Designing a minibinder for a DUF2945 domain

The binder covers a largely polar surface of the DUF2945 domain-containing protein from Actinomadura bangladeshensis. Strands and loops form most of this patch, which presents a glutamate on one loop and histidines, arginines and lysines nearby.

Target: MEQFSVGDHVRWNSEAGYVEGVIIKKHTKDVEYKGHMRRCSKDDPQYEIQSDKTDHVAMHKGKALTKL

Starting binder, 93 residues: QQQTAAELARRRRLFREARRIVYRLLRTDPRFRRAVRRAISLPNLFDEINDPESSLASTAEVVLDILDVAYRGDPARKARLAREIERLARLAQ

Backbone model:
């Protein structure tokens, strides 16, 4: 599975189309995020990403992301 | 990879379908309602499924965790619903 680093510029598909952002955190252990325990491991991490266009930060698995 | 108007419309339909599954289960199945309260809460579920910047993969993961709780004793129903949510997430990638 492709992995990314903090600072990588990435893209994912949202309901409104492609969204671009910068990875600000990488989680390799389970973490509570927005009231839900998110499953994370070294082999399958999840990433917090700051949107380029808005104040939104969102959590995504690596499989949802493409490095730019 | 460029996004056409048709691709965007298809993606919106996939997100709507995922939300329809969740709303139908909330309306019709006390097991699912109890699982939501246990796993995440109703407000946090609504925030996830209506987040305009979420991927469907992210939304699907939340829903799959809820299905795991709701249908632990009904593995056939869990598998059928999981397959449908996972299919939508794949198509929306």
């Amino acid at each position: 599975m492709e992995q990314f680093s903090v600072g990588d510029h990435v893209r994912w598909n949202s309901e409104a189309g492609y969204v671009e952002g910068v990875i600000i955190k990488k989680h390799t252990k389970d973490v509570e995020y927005k009231g839900h325990m998110r499953r994370c491991s070294k082999d399958d991490p999840q990433y917090e990403i700051q949107s380029d266009k808005t104040d939104h930060v969102a959590m995504h698995k690596g499989k949802a992301l493409t490095k730019l | 990879q460029q996004q056409t108007a048709a691709e965007l419309a298809r993606r919106r339909r996939l997100f709507r379908e995922a939300r329809r599954i969740v709303y139908r289960l909330l309306r019709t199945d006390p097991r699912f309602r109890r699982a939501v309260r246990r796993a995440i809460s109703l407000p946090n579920l609504f925030d996830e499924i209506n987040d305009p910047e979420s991927s469907l993969a992210s939304t699907a993961e939340v829903v799959l965790d809820i299905l795991d709780v709701a249908y632990r004793g009904d593995p056939a129903r869990k598998a059928r619903l999981a397959r449908e949510i996972e299919r939508l997430a794949r198509l929306a990638q």

Every structure and every effect on binding described here comes from computation, not experiment. All mutations are in the binder, and each mutant is made from and compared with the incumbent, the best design so far.

1. Pro52Tyr changes a loop residue whose backbone hydrogen-bonds to target Ser14, and Val62Ile enlarges a helix 4 residue lying against target His36. Predicted binding is about the same, so neither is kept. Tyr52 adds backbone bonds to target Glu15 and Ala16, and Ile62 still meets His36. Losses elsewhere may offset the gains.

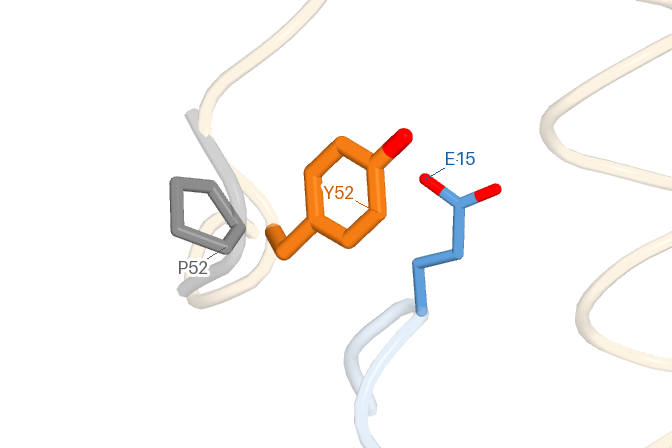
Pro52Tyr beside target Glu15, with the old side chain gray, the new one orange and target residues blue. Dashes in these pictures mark polar contacts in a single prediction; the discussion ignores those that don't recur across predictions.

2. Glu53His replaces a loop residue that hydrogen-bonds to target Ser51 and Thr54. Ala92Leu alters helix 5, where the backbone bonds to target Asn13. The mutant is predicted to bind worse. Both positions keep their backbone bonds, but His53 reaches neither hydroxyl group, a plausible cost.

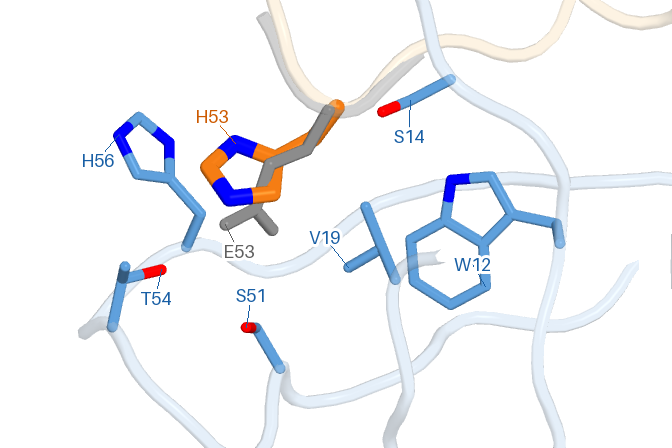
Glu53His with target Val19, Ser51, Thr54 and His56.

3. Phe15Ala removes a helix 1 ring resting on target Ser14 and Glu15, while Glu61Trp replaces a helix 4 residue lying against target Lys61. Predicted binding is worse, and no reliable bound arrangement emerges. Lost packing or added bulk could be responsible.

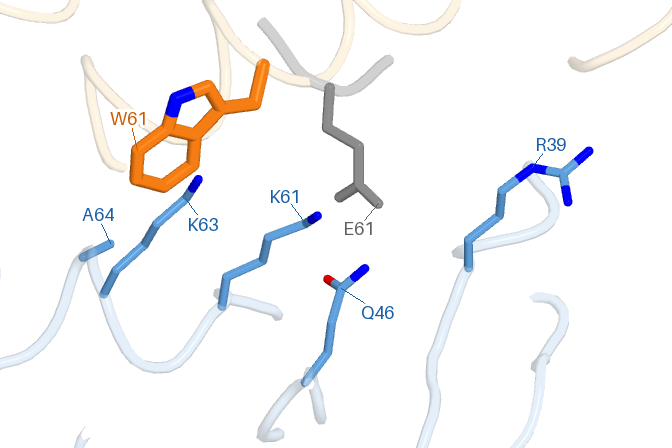
Glu61Trp with target Arg39, Gln46 and Lys61.

4. Ile40Phe changes a loop residue in contact with target His36, and Gln93Trp changes the last residue, which grazes target Asn13 and Lys63. This pair is predicted to bind worse. Phe40 still meets His36, and Trp93 settles against target Lys63 and Ala64, so the contacts do not explain the decline.

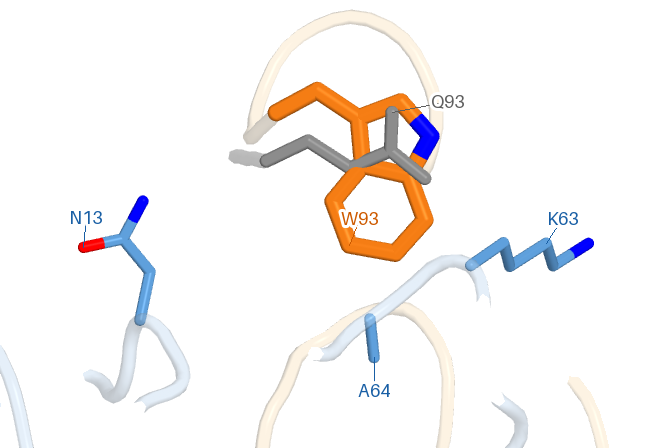
Gln93Trp with target Asn13, Lys63 and Ala64.

5. Leu56Ile and Glu61Leu both lie in helix 4, where Leu56 brushes target Asn13 and Glu61 leans on target Lys61. The mutant is expected to bind worse. Ile56 gains contacts with target Asn13 and Ser14, and Leu61 stays against the lysine. A hydrocarbon side chain at 61 may suit these polar surroundings poorly.

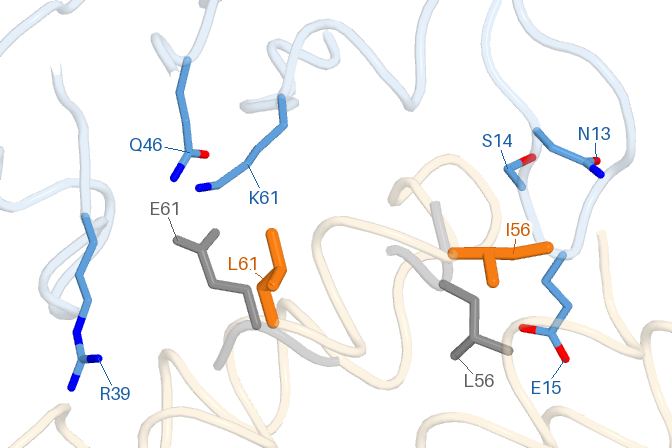
Glu61Leu and Leu56Ile with target Asn13, Ser14, Gln46 and Lys61.

6. Leu8Ile, in helix 1, and Ala39Val, in helix 2, alter residues that only skim the target, at Ala16 and Gly17 and at Gly35 and His36 respectively. The mutant is predicted to bind better and becomes the incumbent. Both new residues remain peripheral, but binder Ser58 now hydrogen-bonds to target Arg38, and Glu61 forms a salt bridge with it. The benefit may therefore be indirect.

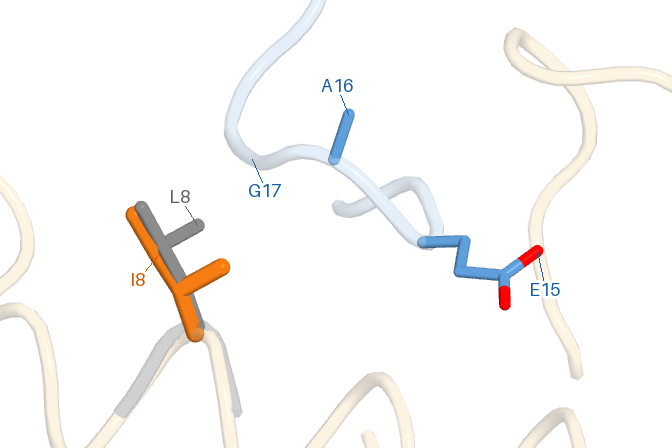
Leu8Ile near target Glu15, Ala16 and Gly17.

7. Ala57Glu replaces a helix 4 residue just reaching target Ala64. Glu61Gln neutralizes a residue that now engages target His36, Arg38, Arg39 and Gln46. Predicted binding is worse. Glu57 pairs with target Lys63, but Gln61 holds no stable contact and binder Asp65 loses its salt bridge to target Arg39. Those losses probably outweigh the new pair.

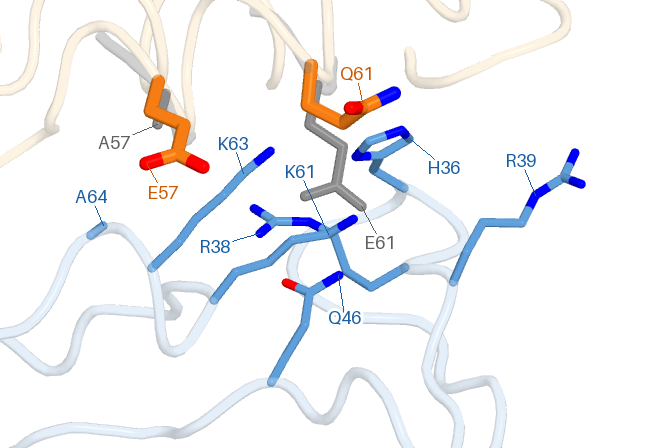
Glu61Gln and Ala57Glu with target Arg38, Arg39, Gln46 and Lys63.

8. Pro52Gln revisits the backbone contact with target Ser14, and Ala57Val enlarges the residue beside target Ala64. Predicted binding hardly changes, and the incumbent stays. Gln52 adds a hydrogen bond to target Glu15, and Val57 rests on target Lys63 and Ala64. Position 52 seems tolerant, perhaps because each residue tried keeps the backbone bond.

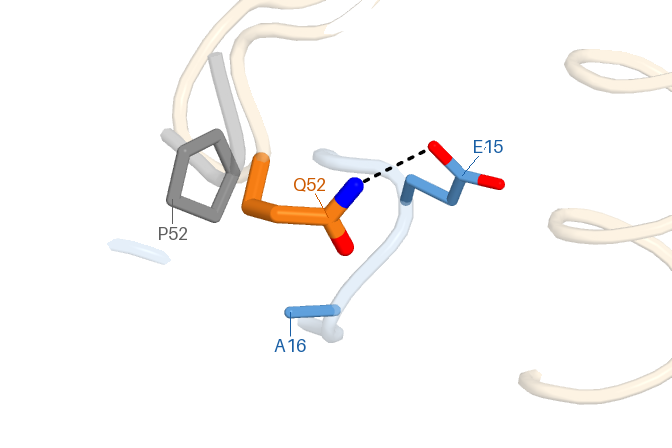
Pro52Gln beside target Glu15 and Ala16.

9. Ile40Tyr and Val62Ile enlarge two residues that flank target His36. The mutant is predicted to bind far worse. Both still touch the histidine, and Tyr40 also reaches target Gly35, but binder Glu48 and Ser58 lose their bonds to target Arg38. Since Ile62 appeared in the neutral mutant 1, the ring at 40 is the likelier culprit.

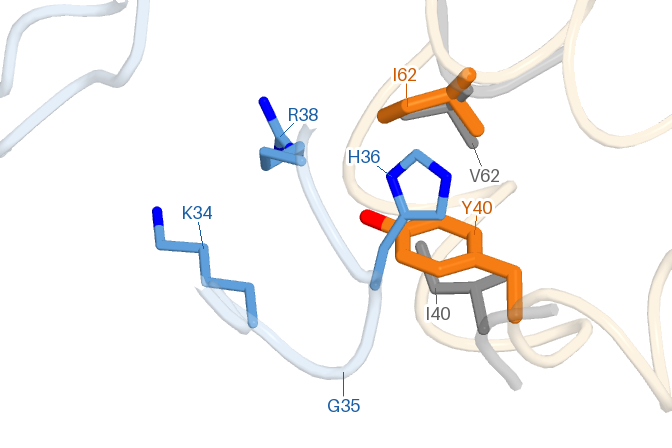
Ile40Tyr and Val62Ile with target Gly35, His36 and Arg38.

10. Arg19Asn removes the helix 1 salt bridge to target Glu15, and Ser58Leu removes the hydroxyl that bonds to target Arg38. Binding is predicted to be far worse. Asn19 has no lasting contact, and Leu58 only brushes target Arg38 and Met59. Two charged target residues each lose a partner, and either loss could matter.

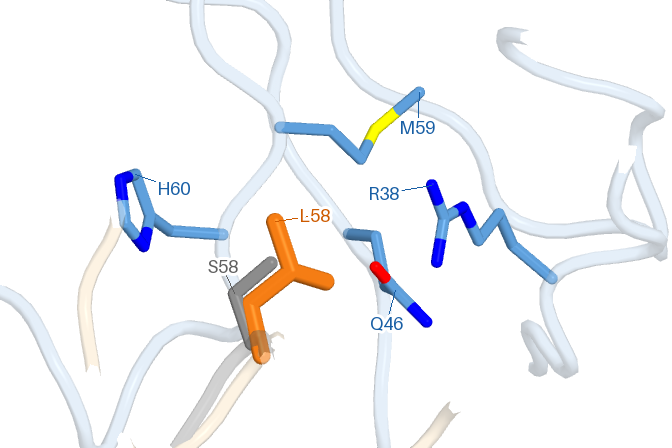
Ser58Leu with target Arg38, Gln46 and Met59.

11. Arg12Trp replaces a helix 1 residue lying against target Glu15. Asp65Glu lengthens a helix 4 acid that bonds to target His36 and Arg39. The prediction is far worse binding, with no dependable placement of the binder. Either the lost positive charge or the acid's longer reach might disturb the fit.

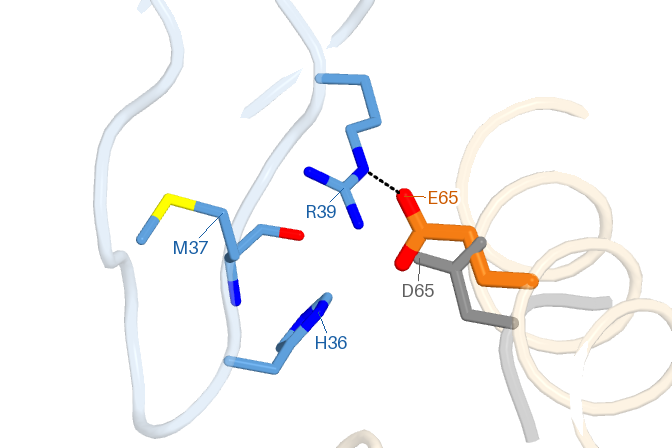
Asp65Glu with target His36, Met37 and Arg39.

12. Gln3Glu charges a residue near the amino terminus that initially touched target Asn13, Gly17 and Tyr18. Ile8Leu restores the original residue at the fringe of target Glu15 and Ala16. This mutant is predicted to bind better and takes over as incumbent. Glu3 touches only Tyr18 and Leu8 remains marginal, but binder Arg12 and Pro52 gain hydrogen bonds to the target backbone at Glu15 and Ala16. A better-seated target loop may compensate for binder Glu53 releasing target Ser51 and Thr54.

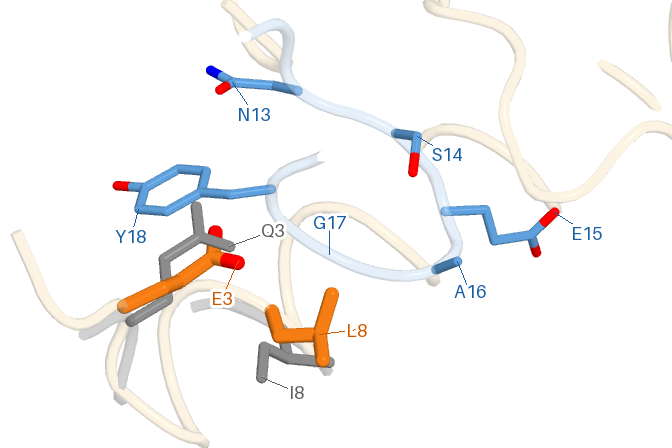
Gln3Glu and Ile8Leu with target Asn13, Glu15, Ala16 and Tyr18.

13. Arg19Glu reverses the charge paired with target Glu15, and Leu56Met changes a residue that grazes target Asn13. The mutant is predicted to bind worse. Met56 is equally marginal, while Glu19 makes no stable contact. As in mutant 10, the missing salt bridge is a likely cause.

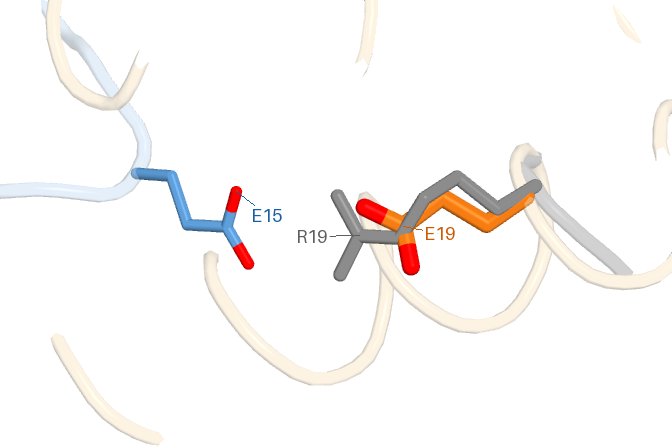
Arg19Glu near target Glu15.

14. Ala57Glu and Glu61Gln are tried again, now alongside Glu3 and Leu8. Ala57 skims target Ala64, and Glu61 engages target His36, Arg38 and Gln46. The mutant is predicted to bind better and becomes the incumbent. Glu57 lies against target Lys61, Lys63 and Ala64, while Gln61 rests on target Arg38 and Lys61 and keeps the Gln46 hydrogen bond. Unlike in mutant 7, the glutamine stays engaged and binder Asp65 keeps its salt bridge, suggesting that this pair's effect depends on how the rest of the binder sits.

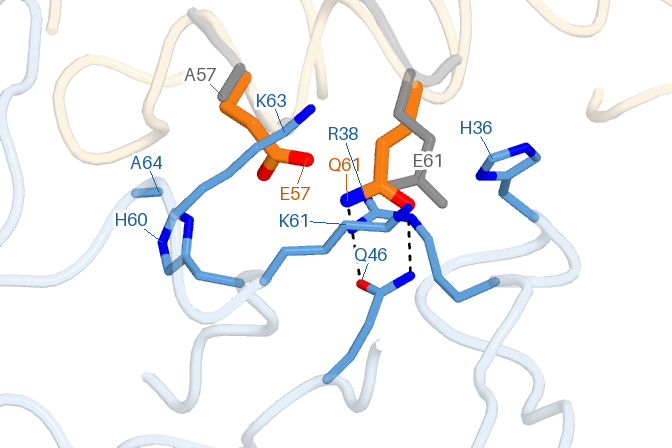
Glu61Gln and Ala57Glu with target Arg38, Gln46, Lys61, Lys63 and Ala64.

15. Arg11Met replaces a helix 1 residue that lies on target Asn13 and Ser14 and bonds to the latter's backbone. Gln61Asp shortens the partner of target Arg38, Gln46 and Lys61. Predicted binding is far worse. Met11 keeps the packing without the hydrogen bond. Asp61 forms a salt bridge with the lysine but leaves its other partners, and binder Ser58 releases target Arg38. One new ion pair apparently cannot replace these contacts.

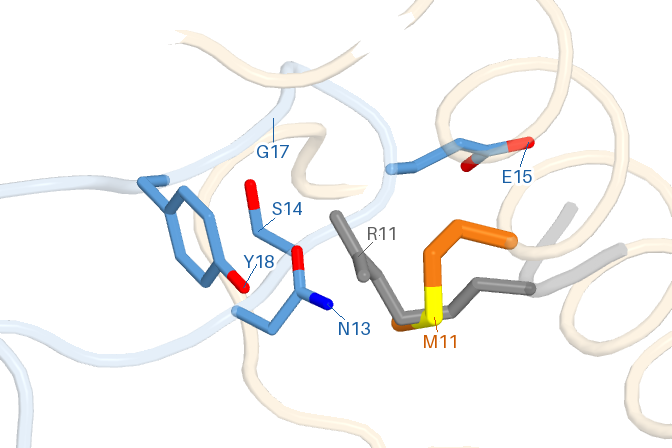
Arg11Met with target Asn13, Ser14 and Glu15.

16. Leu8Ile again alters the residue skimming target Ser14 through Gly17, and Arg12Leu removes a hydrogen bond to the backbone of target Glu15. The mutant is expected to bind worse. Ile8 loses steady contact, Leu12 hardly reaches Glu15, and binder Arg11 shifts from packing on target Asn13 and Ser14 to bonding with the Glu15 backbone. Helix 1 probably holds this loop less well.

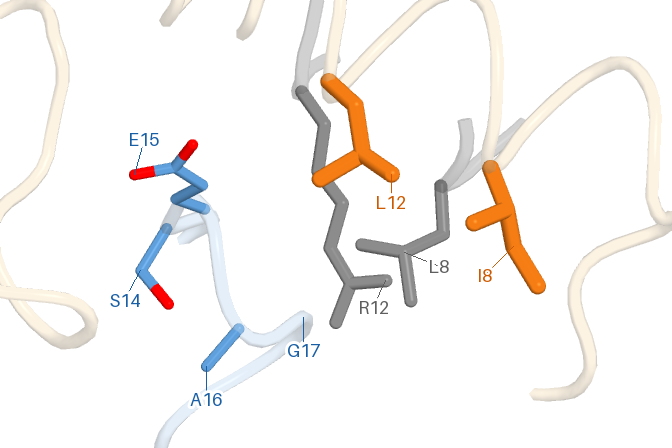
Arg12Leu and Leu8Ile with target Ser14, Glu15, Ala16 and Gly17.

The best design is mutant 14, which carries Gln3Glu, Ala39Val, Ala57Glu and Glu61Gln. It is predicted to bind far better than the starting binder, with a confidently modelled interface.

Final binder: QQETAAELARRRRLFREARRIVYRLLRTDPRFRRAVRRVISLPNLFDEINDPESSLESTAQVVLDILDVAYRGDPARKARLAREIERLARLAQ

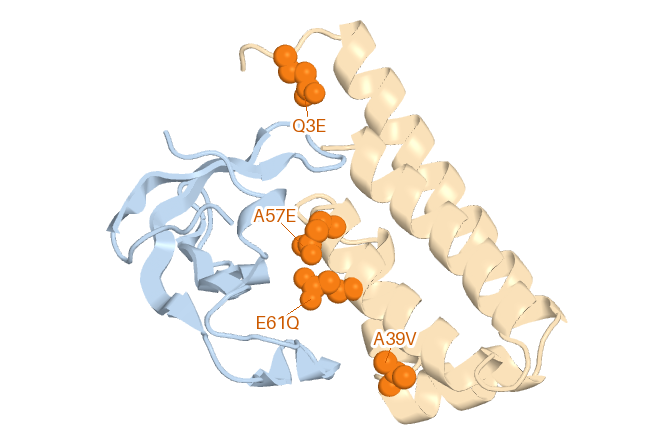
The final complex, with the target pale blue, the binder pale orange and side chains that differ from the start as orange spheres.

Because mutations came in pairs, individual preferences remain inferences. Around target Asn13 to Ala16, the predictions favor arginines at binder positions 11, 12 and 19, a phenylalanine at 15, and backbone hydrogen bonds from 52 and 53. On the target's basic side, they favor acids or hydrogen-bonding groups: binder Glu48 and Ser58 for target Arg38, Asp65 for target His36 and Arg39, and Asp51 for target Lys34. With Glu3 and Leu8 present, they also favor binder Glu57 beside the target's lysines together with Gln61 reaching target Gln46. Binder Ile40 and Val62 supply compact aliphatic packing on target His36.

The predictions argue against aromatic rings at binder position 40, hydrophobic or shortened side chains at 61, and removing the polar partners of target Glu15 and Arg38.